Biochemist: The target is a ubiquitin-like domain-containing protein from Gymnopilus dilepis: MAEENHPPPPPFGSHETFLYEFENRRIIARRERDYAKAISKCREMFPGISQTDPIIFYTHELFCCHGQPAEISEEIWDEALSTIQSVRISVHRHLSEVDLITPEIFSHAGDRVLIRPEFFMDGSKCDMHVYMTPATKLQKLAKFMASTMKIDEGGLLLAHRGQVLDLNKSILANGLPSGSLVQCVHLQGASGVGNVDSEGTSPPQSTQ

The starting nanobody, numbered sequentially along the chain, is: EVQLVESGGGLVQAGGSLRLSCVASGIIIDDNPLAWYRQPPGNERDWVATIFLGGTKYADSVKGRFTVSRDNAKNTLYLQMNSLEPEDTATYYCWDYFLDIWGQGTLVTVSS

Here is the predicted structure of the unmutated complex.
């Protein structure tokens, strides 16, 4: 869903007015630079939020977001408020894979995550920028990277911050925020890796 | 919001040329692998060509005649089709591998 029709803040407002959004409710209020007070303010503004639910702030407005929603940590809250004019509120730290792939959420939210695969090709370190949905299984990335690196998929590991990722899980289920650097590691000596079948790692076809 | 839109299809004589475009809106195609598929009347959807960071690949039936390219500044995928044959008659679709989204398709009819 496009948010291009939301009204701008009033032109005479300094940086004091701020937009809080939860479940299609949008409330304009003063910026609250203290994180704990911002949490309390949100519980007052959105009484449907349970007292046991976490309140998590997301933004796509910072440069490092690359246009994708990212969680704002408590550590950088005050600094982020110097730049952003709105936050989206969530009560789920980790959305279930089902919630992310439902047609309603996917087709209306337009959610995308930037993944930065890092790999070696011809002795040079390379990286790329690919956009995926949070519900996409990591196996899909591994298949693409194996083709790009011209290796057998069975000899490829994907890792993030030193932790090997589960190819049968989604981006979200592996805990990969937008902008994640994913190391693509070729395991030398894996059975069948030296097989000339690397040419058969072929184009992205999908049978429906 | 997020969509791929093909254009450039039409009626062309055998031996002719046509260029298809696929414009992405609501997304940035950047380094995502992109592909063209086609569906001849009454048949299944067949892979035509793919472009990705590792290069381009083509189905045997179109090698030497078709060229896939991209212009990231215009967020657009292209398919240049030369030496068209009646067997190339199909609805042509573009596809984003990672986002798994398809365009609506553009019809190409090649008359003998």
């Amino acid at each position: 869903m496009a948010e291009e029709n939301h009204p701008p803040p009033p032109p005479f407002g300094s940086h004091e007015t701020f937009l809080y959004e939860f479940e299609n409710r949008r409330i304009i209020a003063r910026r609250e630079r203290d994180y704990a007070k911002a949490i309390s303010k949100c519980r007052e503004m959105f009484p449907g939020i349970s007292q046991t639910d976490p309140i998590i702030f997301y933004t796509h407005e910072l440069f490092c977001c690359h246009g994708q929603p990212a969680e704002i940590s408590e550590e950088i809250w005050d600094e982020a408020l110097s730049t952003i004019q709105s936050v989206r509120i969530s009560v789920h730290r980790h959305l279930s894979e089902v919630d992310l792939i439902t047609p309603e959420i996917f087709s209306h939210a337009g959610d995308r995550v930037l993944i930065r695969p890092e790999f070696f090709m011809d002795g040079s370190k390379c990286d790329m920028h690919v956009y995926m949905t949070p519900a996409t299984k990591l196996q899909k990335l591994a298949k693409f990277m194996a083709s790009t690196m011209k290796i057998d998929e069975g000899g490829l590991l994907l890792a993030h911050r030193g932790q090997v990722l589960d190819l049968n899980k989604s981006i979200l289920a592996n805990g990969l925020p937008s902008g994640s650097l994913v190391q693509c590691v070729h395991l030398q000596g894996a059975s069948g890796v030296g097989n000339v079948d690397s040419e058969g790692t072929s184009p992205p076809q999908s049978t429906q | 919001e997020v969509q791929l839109v093909e254009s450039g299809g039409g009626l062309v004589q055998a031996g002719g040329s046509l260029r298809l475009s696929c414009v992405a809106s609501g997304i940035i195609i950047d380094d995502n692998p992109l592909a063209w598929y086609r569906q001849p009347p009454g048949n299944e959807r067949d892979w035509v060509a793919t472009i990705f960071l590792g290069g381009t690949k083509y189905a045997d039936s179109v090698k030497g005649r078709f060229t896939v390219s991209r212009d990231n500044a215009k967020n657009t995928l292209y398919l240049q089709m030369n030496s068209l044959e009646p067997e190339d008659t199909a609805t042509y679709y573009c596809w984003d591998y990672f986002l798994d989204i398809w365009g609506q398709g553009t019809l190409v009819t090649v008359s003998s």

All structures and binding changes here come from computer predictions, not laboratory measurements.

What happens when the nanobody's phenylalanine 52, in CDR2, goes to serine?

Structural biologist: Predicted binding is unchanged. The pose shifts, and serine lies against the target's helix residue Phe144, as the ring did. A large aromatic seems dispensable here. We keep the starting sequence as the working design.

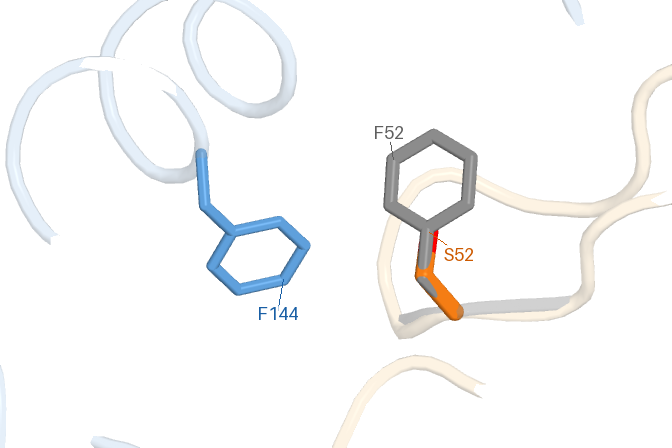
Phenylalanine 52 to serine beside target Phe144, with the old side chain gray, the new one orange and target residues blue. Each close-up shows one of several predicted models, with close polar atoms joined by dashes; the text counts only contacts that most of the models share.

Biochemist: And phenylalanine 98 to valine, in CDR3?

Structural biologist: Computed binding drops sharply. Phe98 nestles between the target's strand residues Val130 and Met132 and its helix residues Lys140, Leu141 and Phe144. Valine is hydrophobic too, but probably too short to span that space, and the mutant has no reliable pose.

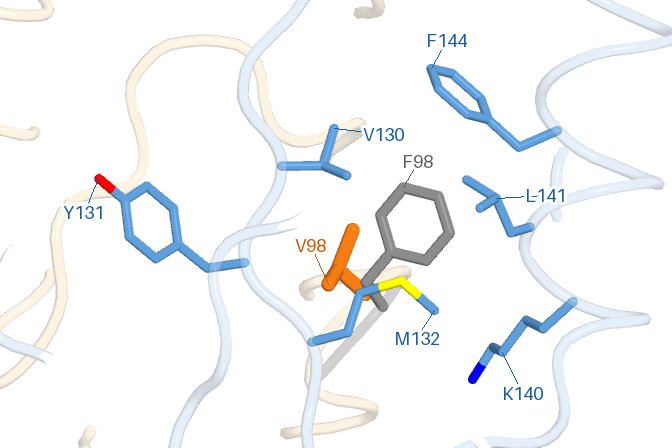
Phenylalanine 98 to valine, overlaid on the earlier pose near target Val130, Met132 and Phe144.

Biochemist: What about a different ring, phenylalanine 98 to histidine?

Structural biologist: That mutant is also far less likely to bind, by the model, and cannot be placed with confidence. Histidine is smaller and more polar, so a ring alone apparently cannot satisfy this greasy patch. Phe98 stays.

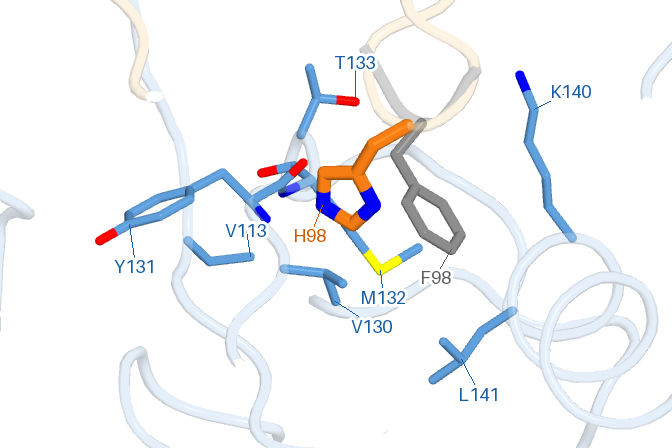
Phenylalanine 98 to histidine, overlaid on the earlier pose near target Val130, Met132 and Leu141.

Biochemist: How does asparagine 32 to glutamine fare, in CDR1?

Structural biologist: It is predicted to bind better and becomes the working design. Both amides touch target Val130 and Tyr131 and hydrogen-bond to the Tyr131 backbone. As the pose shifts, binder Ile27 gains contact with Tyr131, while binder Asp31 loses its backbone-to-backbone bond with target His129. The extra methylene may let the loop settle better along the strand.

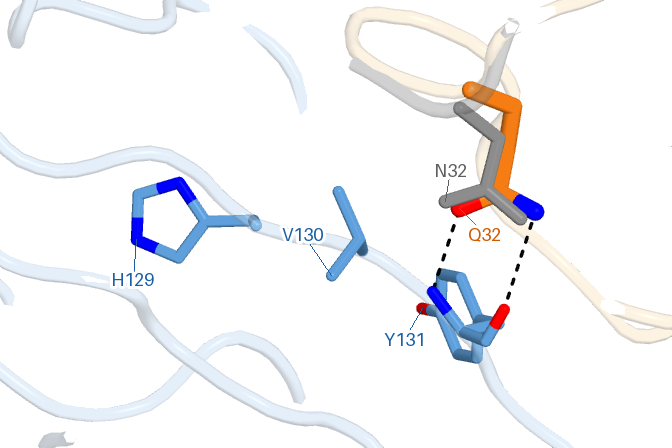
Asparagine 32 to glutamine beside target His129, Val130 and Tyr131.

Biochemist: Suppose we combine phenylalanine 52 to tyrosine, phenylalanine 98 to valine and leucine 99 to glutamate.

Structural biologist: Predicted binding is greatly reduced, and no dependable pose emerges. Val98 was already damaging alone and could account for this. Glutamate also puts a charge where Leu99 rested on target Tyr131 and Met132, but neither it nor Tyr52 can be judged separately.

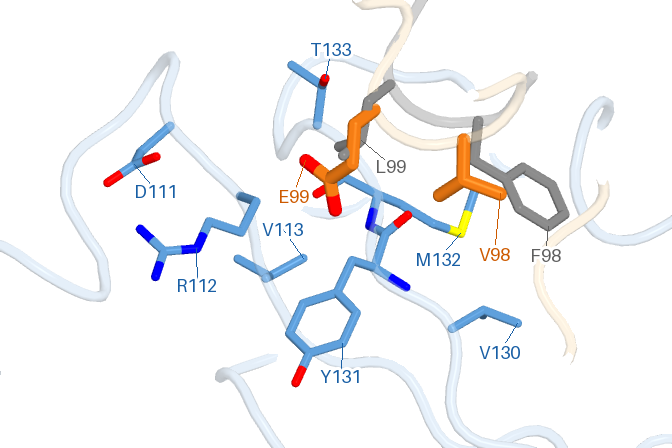
Phenylalanine 98 to valine and leucine 99 to glutamate, overlaid on the earlier pose near target Tyr131 and Met132.

Biochemist: What about glycine 26 to isoleucine, isoleucine 28 to leucine and leucine 99 to isoleucine?

Structural biologist: Computed binding goes down. Position 26 trades a backbone hydrogen bond to target Arg112 for packing, position 28 lets go of target Tyr131, and position 99 keeps Tyr131 but exchanges Met132 for Thr133. In the shifted pose, binder Ile29 gains contacts while Val2 and Ile27 lose some. A poorer fit along the strand is plausible, though no single swap can be blamed.

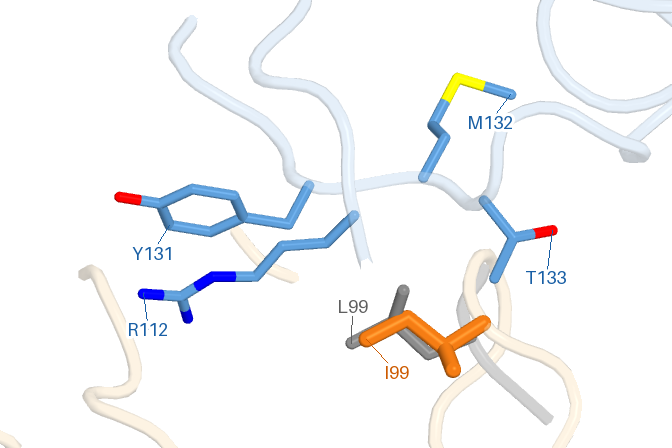
Leucine 99 to isoleucine beside target Tyr131, Met132 and Thr133.

Biochemist: And leucine 99 to arginine, alone?

Structural biologist: The mutant is predicted to bind much worse, with its placement uncertain. Leucine covers target Tyr131 and Met132, a largely nonpolar surface that probably accommodates a long, charged side chain poorly. We keep Leu99.

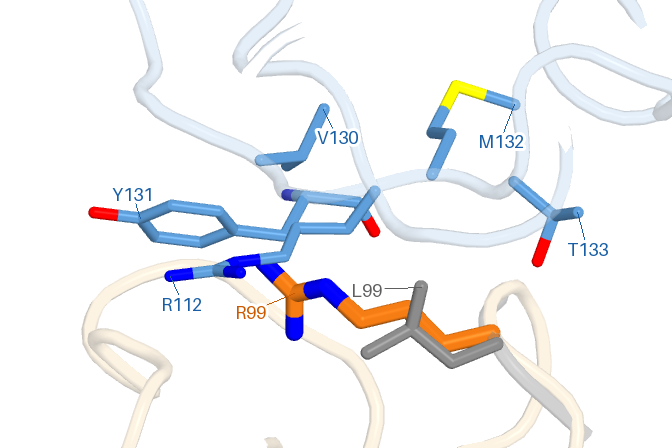
Leucine 99 to arginine, overlaid on the earlier pose near target Arg112, Tyr131 and Met132.

Biochemist: Back in CDR1, what does isoleucine 28 to proline do?

Structural biologist: Predicted binding is improved, so Pro28 joins Gln32 in the working design. Proline sits against target Tyr131 as isoleucine did, while the pose shifts and Gln32 loses touch with target Val130. Those contacts don't explain the gain. Proline restricts the backbone, so it may steady a useful loop shape.

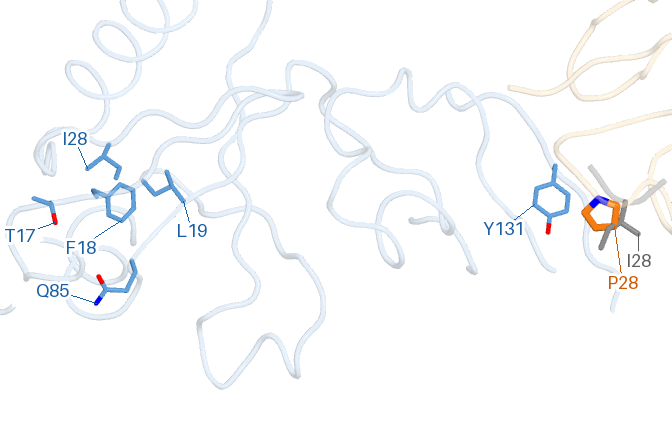
Isoleucine 28 to proline, with target Tyr131, Phe18 and Leu19.

Biochemist: How about tyrosine 97 to lysine, in CDR3?

Structural biologist: Computed binding falls steeply, leaving no trustworthy pose. Tyr97 packs against target Lys140 and Pro204, and its hydrogen bonds with Lys140 involve both residues' backbones. Lysine removes the ring and brings positive charge beside another lysine, either of which could hurt.

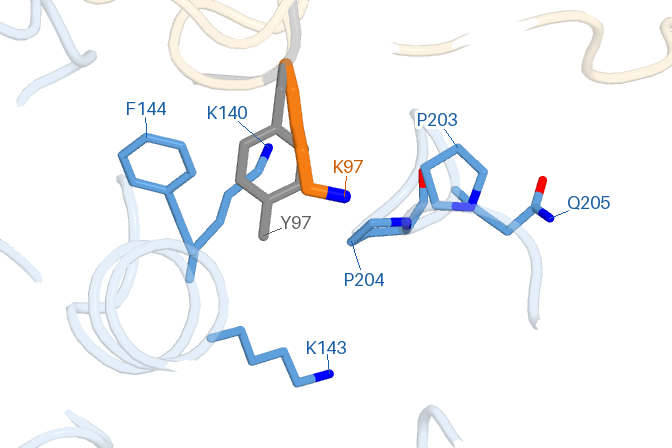
Tyrosine 97 to lysine, overlaid on the earlier pose near target Lys140, Lys143 and Pro204.

Biochemist: And leucine 53 to isoleucine, in CDR2?

Structural biologist: The model finds it about as likely to bind. Despite a shift in pose, both isomers contact target Met128 and Thr148, suggesting that this surface accepts either branching pattern. Leu53 remains.

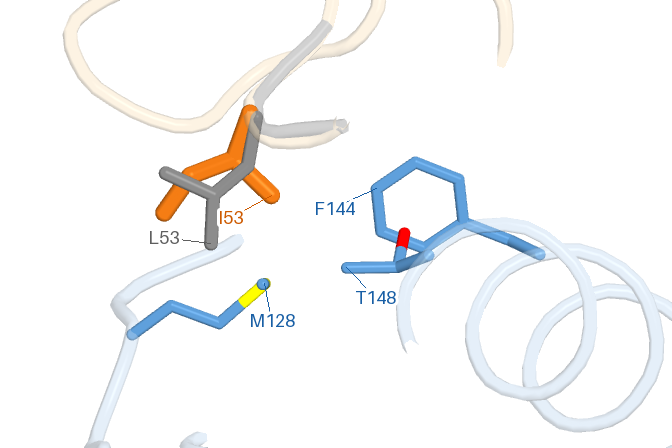
Leucine 53 to isoleucine beside target Met128, Phe144 and Thr148.

Biochemist: What comes of proline 33 to alanine, leucine 53 to proline and phenylalanine 98 to glycine together?

Structural biologist: This mutant is far less likely to bind, by the model, which finds no convincing pose. Pro33 lay against target Phe144, and Leu53 against Met128 and Thr148. Given the other swaps at 98, stripping away that side chain is the leading suspect, but all three may contribute.

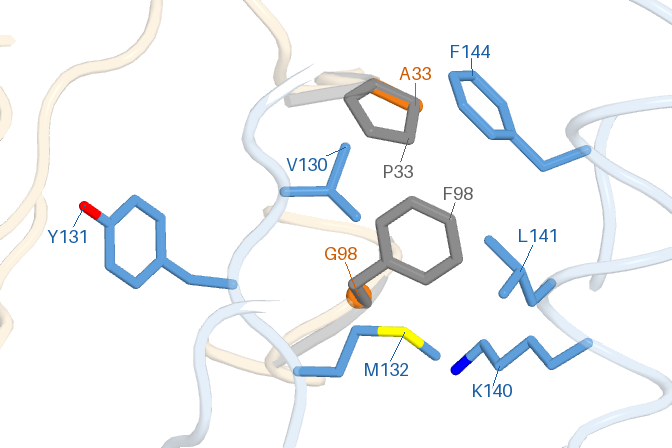
Phenylalanine 98 to glycine and proline 33 to alanine, overlaid on the earlier pose near target Met132, Leu141 and Phe144.

Biochemist: What if glutamine 32 goes to leucine?

Structural biologist: Predicted binding is sharply reduced, and the pose becomes unreliable. Leucine has similar bulk but cannot make the side-chain hydrogen bond to the target's Tyr131 backbone. Asparagine and glutamine both make it, so a polar partner for that strand appears important.

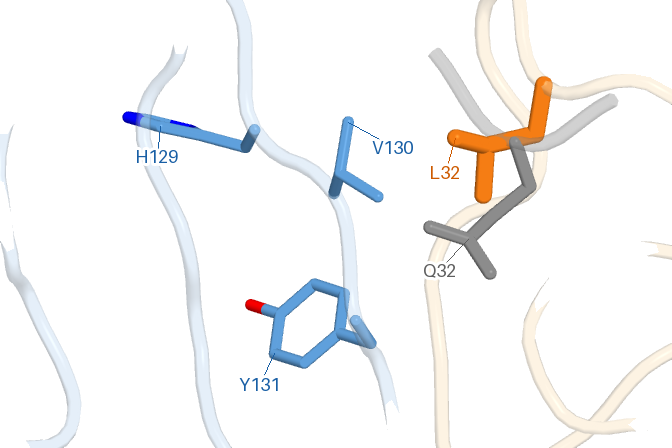
Glutamine 32 to leucine beside target His129, Val130 and Tyr131.

Biochemist: Take leucine 53 to isoleucine, glycine 54 to leucine and aspartate 100 to glutamate.

Structural biologist: Computed binding holds about level. The pose shifts, with Ile53 keeping target Met128 but losing Thr148. Leu54 reaches target Met121 and Thr148, where glycine only grazed the surface, and Glu100 forms a salt bridge with target Lys140, which aspartate hardly reached. Exposed contacts like these may gain little over contact with water. None of these swaps is kept.

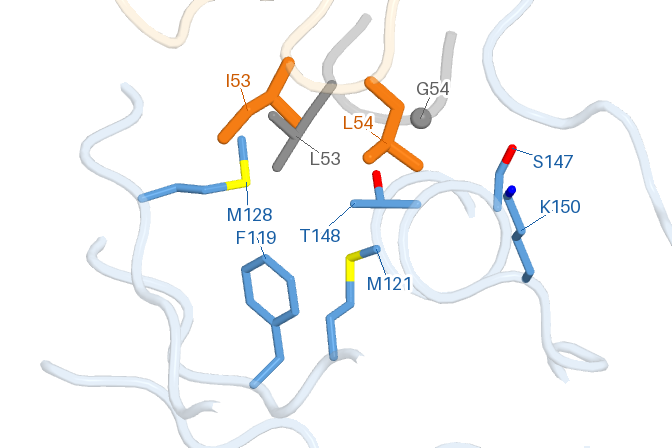
Leucine 53 to isoleucine and glycine 54 to leucine near target Met121, Met128 and Thr148.

Biochemist: And isoleucine 27 to valine, in CDR1?

Structural biologist: Predicted binding is essentially unchanged. The shorter side chain keeps target Tyr131 but loses Arg112, as does the binder's framework Val2. That packing on Arg112 seems to add little. Ile27 stays.

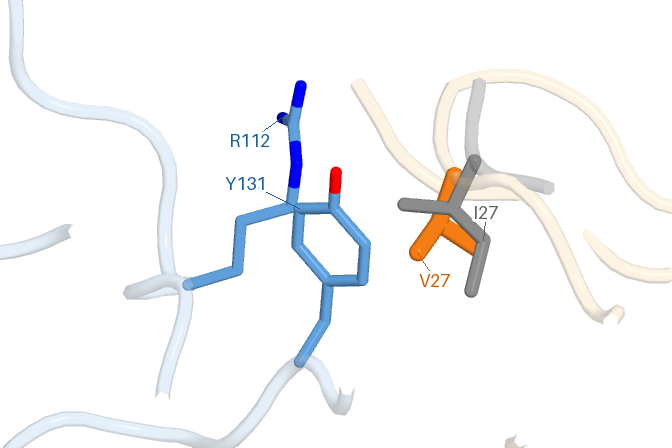
Isoleucine 27 to valine beside target Arg112 and Tyr131.

Biochemist: What about glycine 54 to glutamine by itself?

Structural biologist: It is predicted to bind about equally well. Glycine skims target Thr148 and Lys150, whereas glutamine extends to Met121. There seems to be room here but little reward for filling it, so the working design keeps glycine.

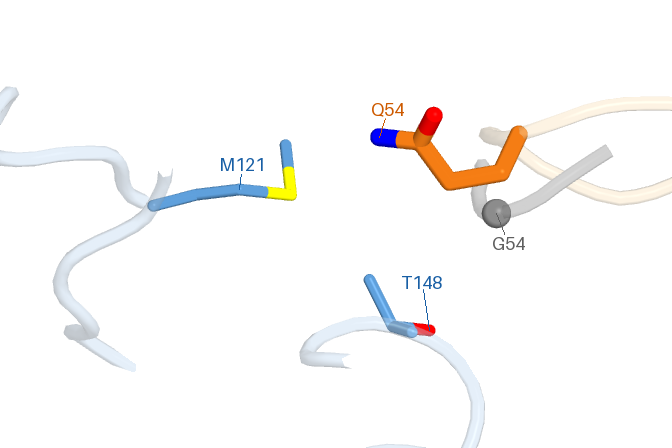
Glycine 54 to glutamine beside target Met121 and Thr148.

Biochemist: How do glycine 26 to arginine, proline 33 to phenylalanine and tyrosine 97 to asparagine fare together?

Structural biologist: Computed binding goes down heavily, and the complex cannot be modelled confidently. Arg26 brings like charge toward target Arg112, Phe33 may crowd target Phe144, and Asn97 removes the ring from target Lys140 and Pro204. Any of these could be responsible.

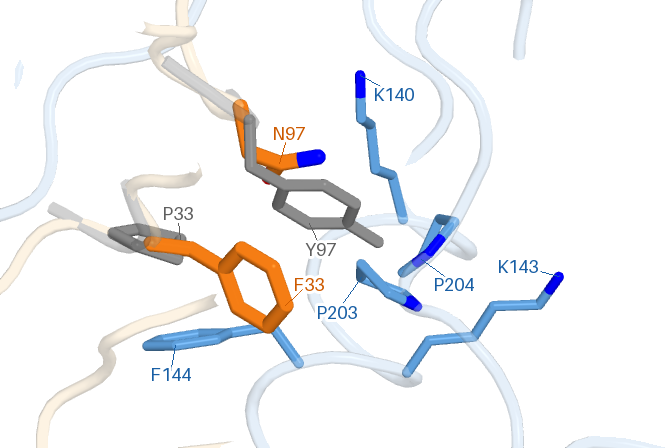
Tyrosine 97 to asparagine and proline 33 to phenylalanine, overlaid on the earlier pose near target Lys140, Phe144 and Pro204.

Biochemist: And aspartate 31 to glycine, threonine 50 to arginine and phenylalanine 52 to valine?

Structural biologist: That mutant is more likely to bind, by the model, and becomes the working design. Gly31 gives up aspartate's packing on target Met128 and its hydrogen bond to the His129 backbone. Position 50 exchanges contact with target Pro203 for a salt bridge to Asp197, and Val52 keeps target Phe144 while losing Ser147. In the shifted pose, binder Asp30 meets target Ser96 and hydrogen-bonds to the Glu97 backbone, despite their like charges. The salt bridge or a more flexible CDR1 could help, but the credit belongs to the set.

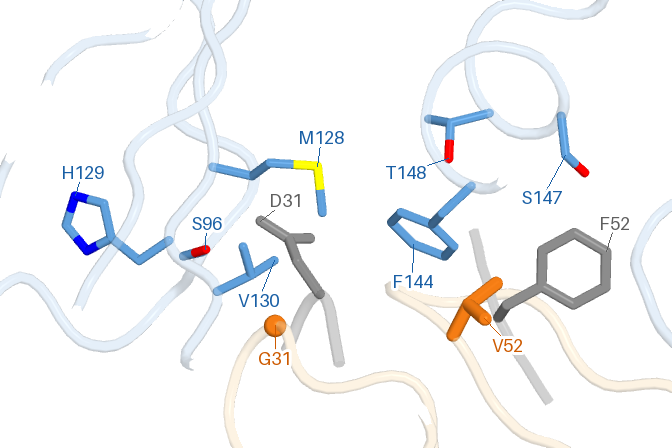
Aspartate 31 to glycine and phenylalanine 52 to valine near target Met128, His129 and Phe144.

Biochemist: What about aspartate 30 to glutamate, with glycines 54 and 55 each to serine?

Structural biologist: Predicted binding is greatly reduced. Asp30 fits against the target loop from Ser96 to Val98, hydrogen-bonding to the Glu97 and Val98 backbones, whereas Glu30 makes no lasting contact. Binder Leu53 also loses target Leu95, and binder Asn72 its hydrogen bond to target Glu97. Glutamate may be too long for this site. Positions 54 and 55 make no stable contact before or after, though serines could still reshape CDR2.

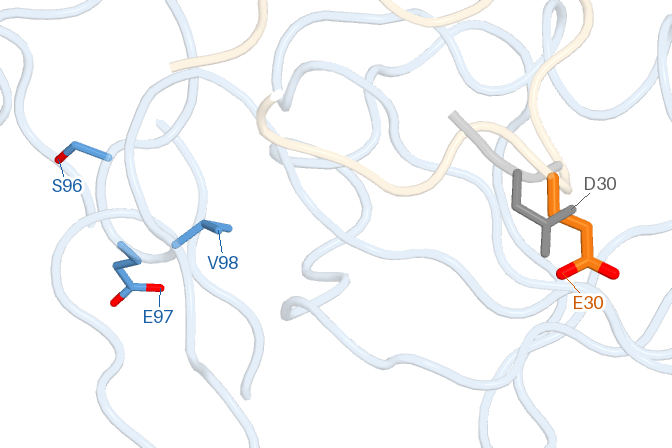
Aspartate 30 to glutamate beside target Ser96, Glu97 and Val98.

Biochemist: Which design comes out best overall?

Structural biologist: The working design carrying Pro28, Gly31, Gln32, Arg50 and Val52. It is predicted to bind far better than the start, with moderate confidence in its interface. Its sequence is: EVQLVESGGGLVQAGGSLRLSCVASGIPIDGQPLAWYRQPPGNERDWVARIVLGGTKYADSVKGRFTVSRDNAKNTLYLQMNSLEPEDTATYYCWDYFLDIWGQGTLVTVSS

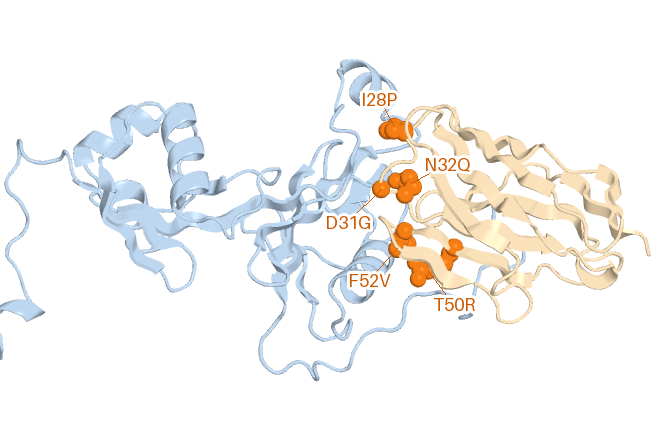
The final complex, with the target pale blue, the binder pale orange and side chains that differ from the start as orange spheres.

Biochemist: So what does this target want from a binder?

Structural biologist: The predictions favor a large hydrophobic ring at binder position 98, between the target's Val130–Met132 strand and the helix bearing Phe144. Beside it, they favor Tyr97 against target Lys140 and Leu99 on Tyr131 and Met132. In CDR1, they prefer an amide at 32, especially glutamine, to bond with the target strand's backbone, and proline at 28. Evidence from combined swaps also supports a short Asp30 at the target's Ser96–Val98 loop, and Gly31, Val52 and Arg50 together, the arginine pairing with target Asp197.

Positions 27, 52, 53 and 54 tolerate the single swaps tried, without predicted gain. The predictions argue against a small or polar residue at 98, positive charge at 97 or 99, and a side chain at 32 that cannot hydrogen-bond.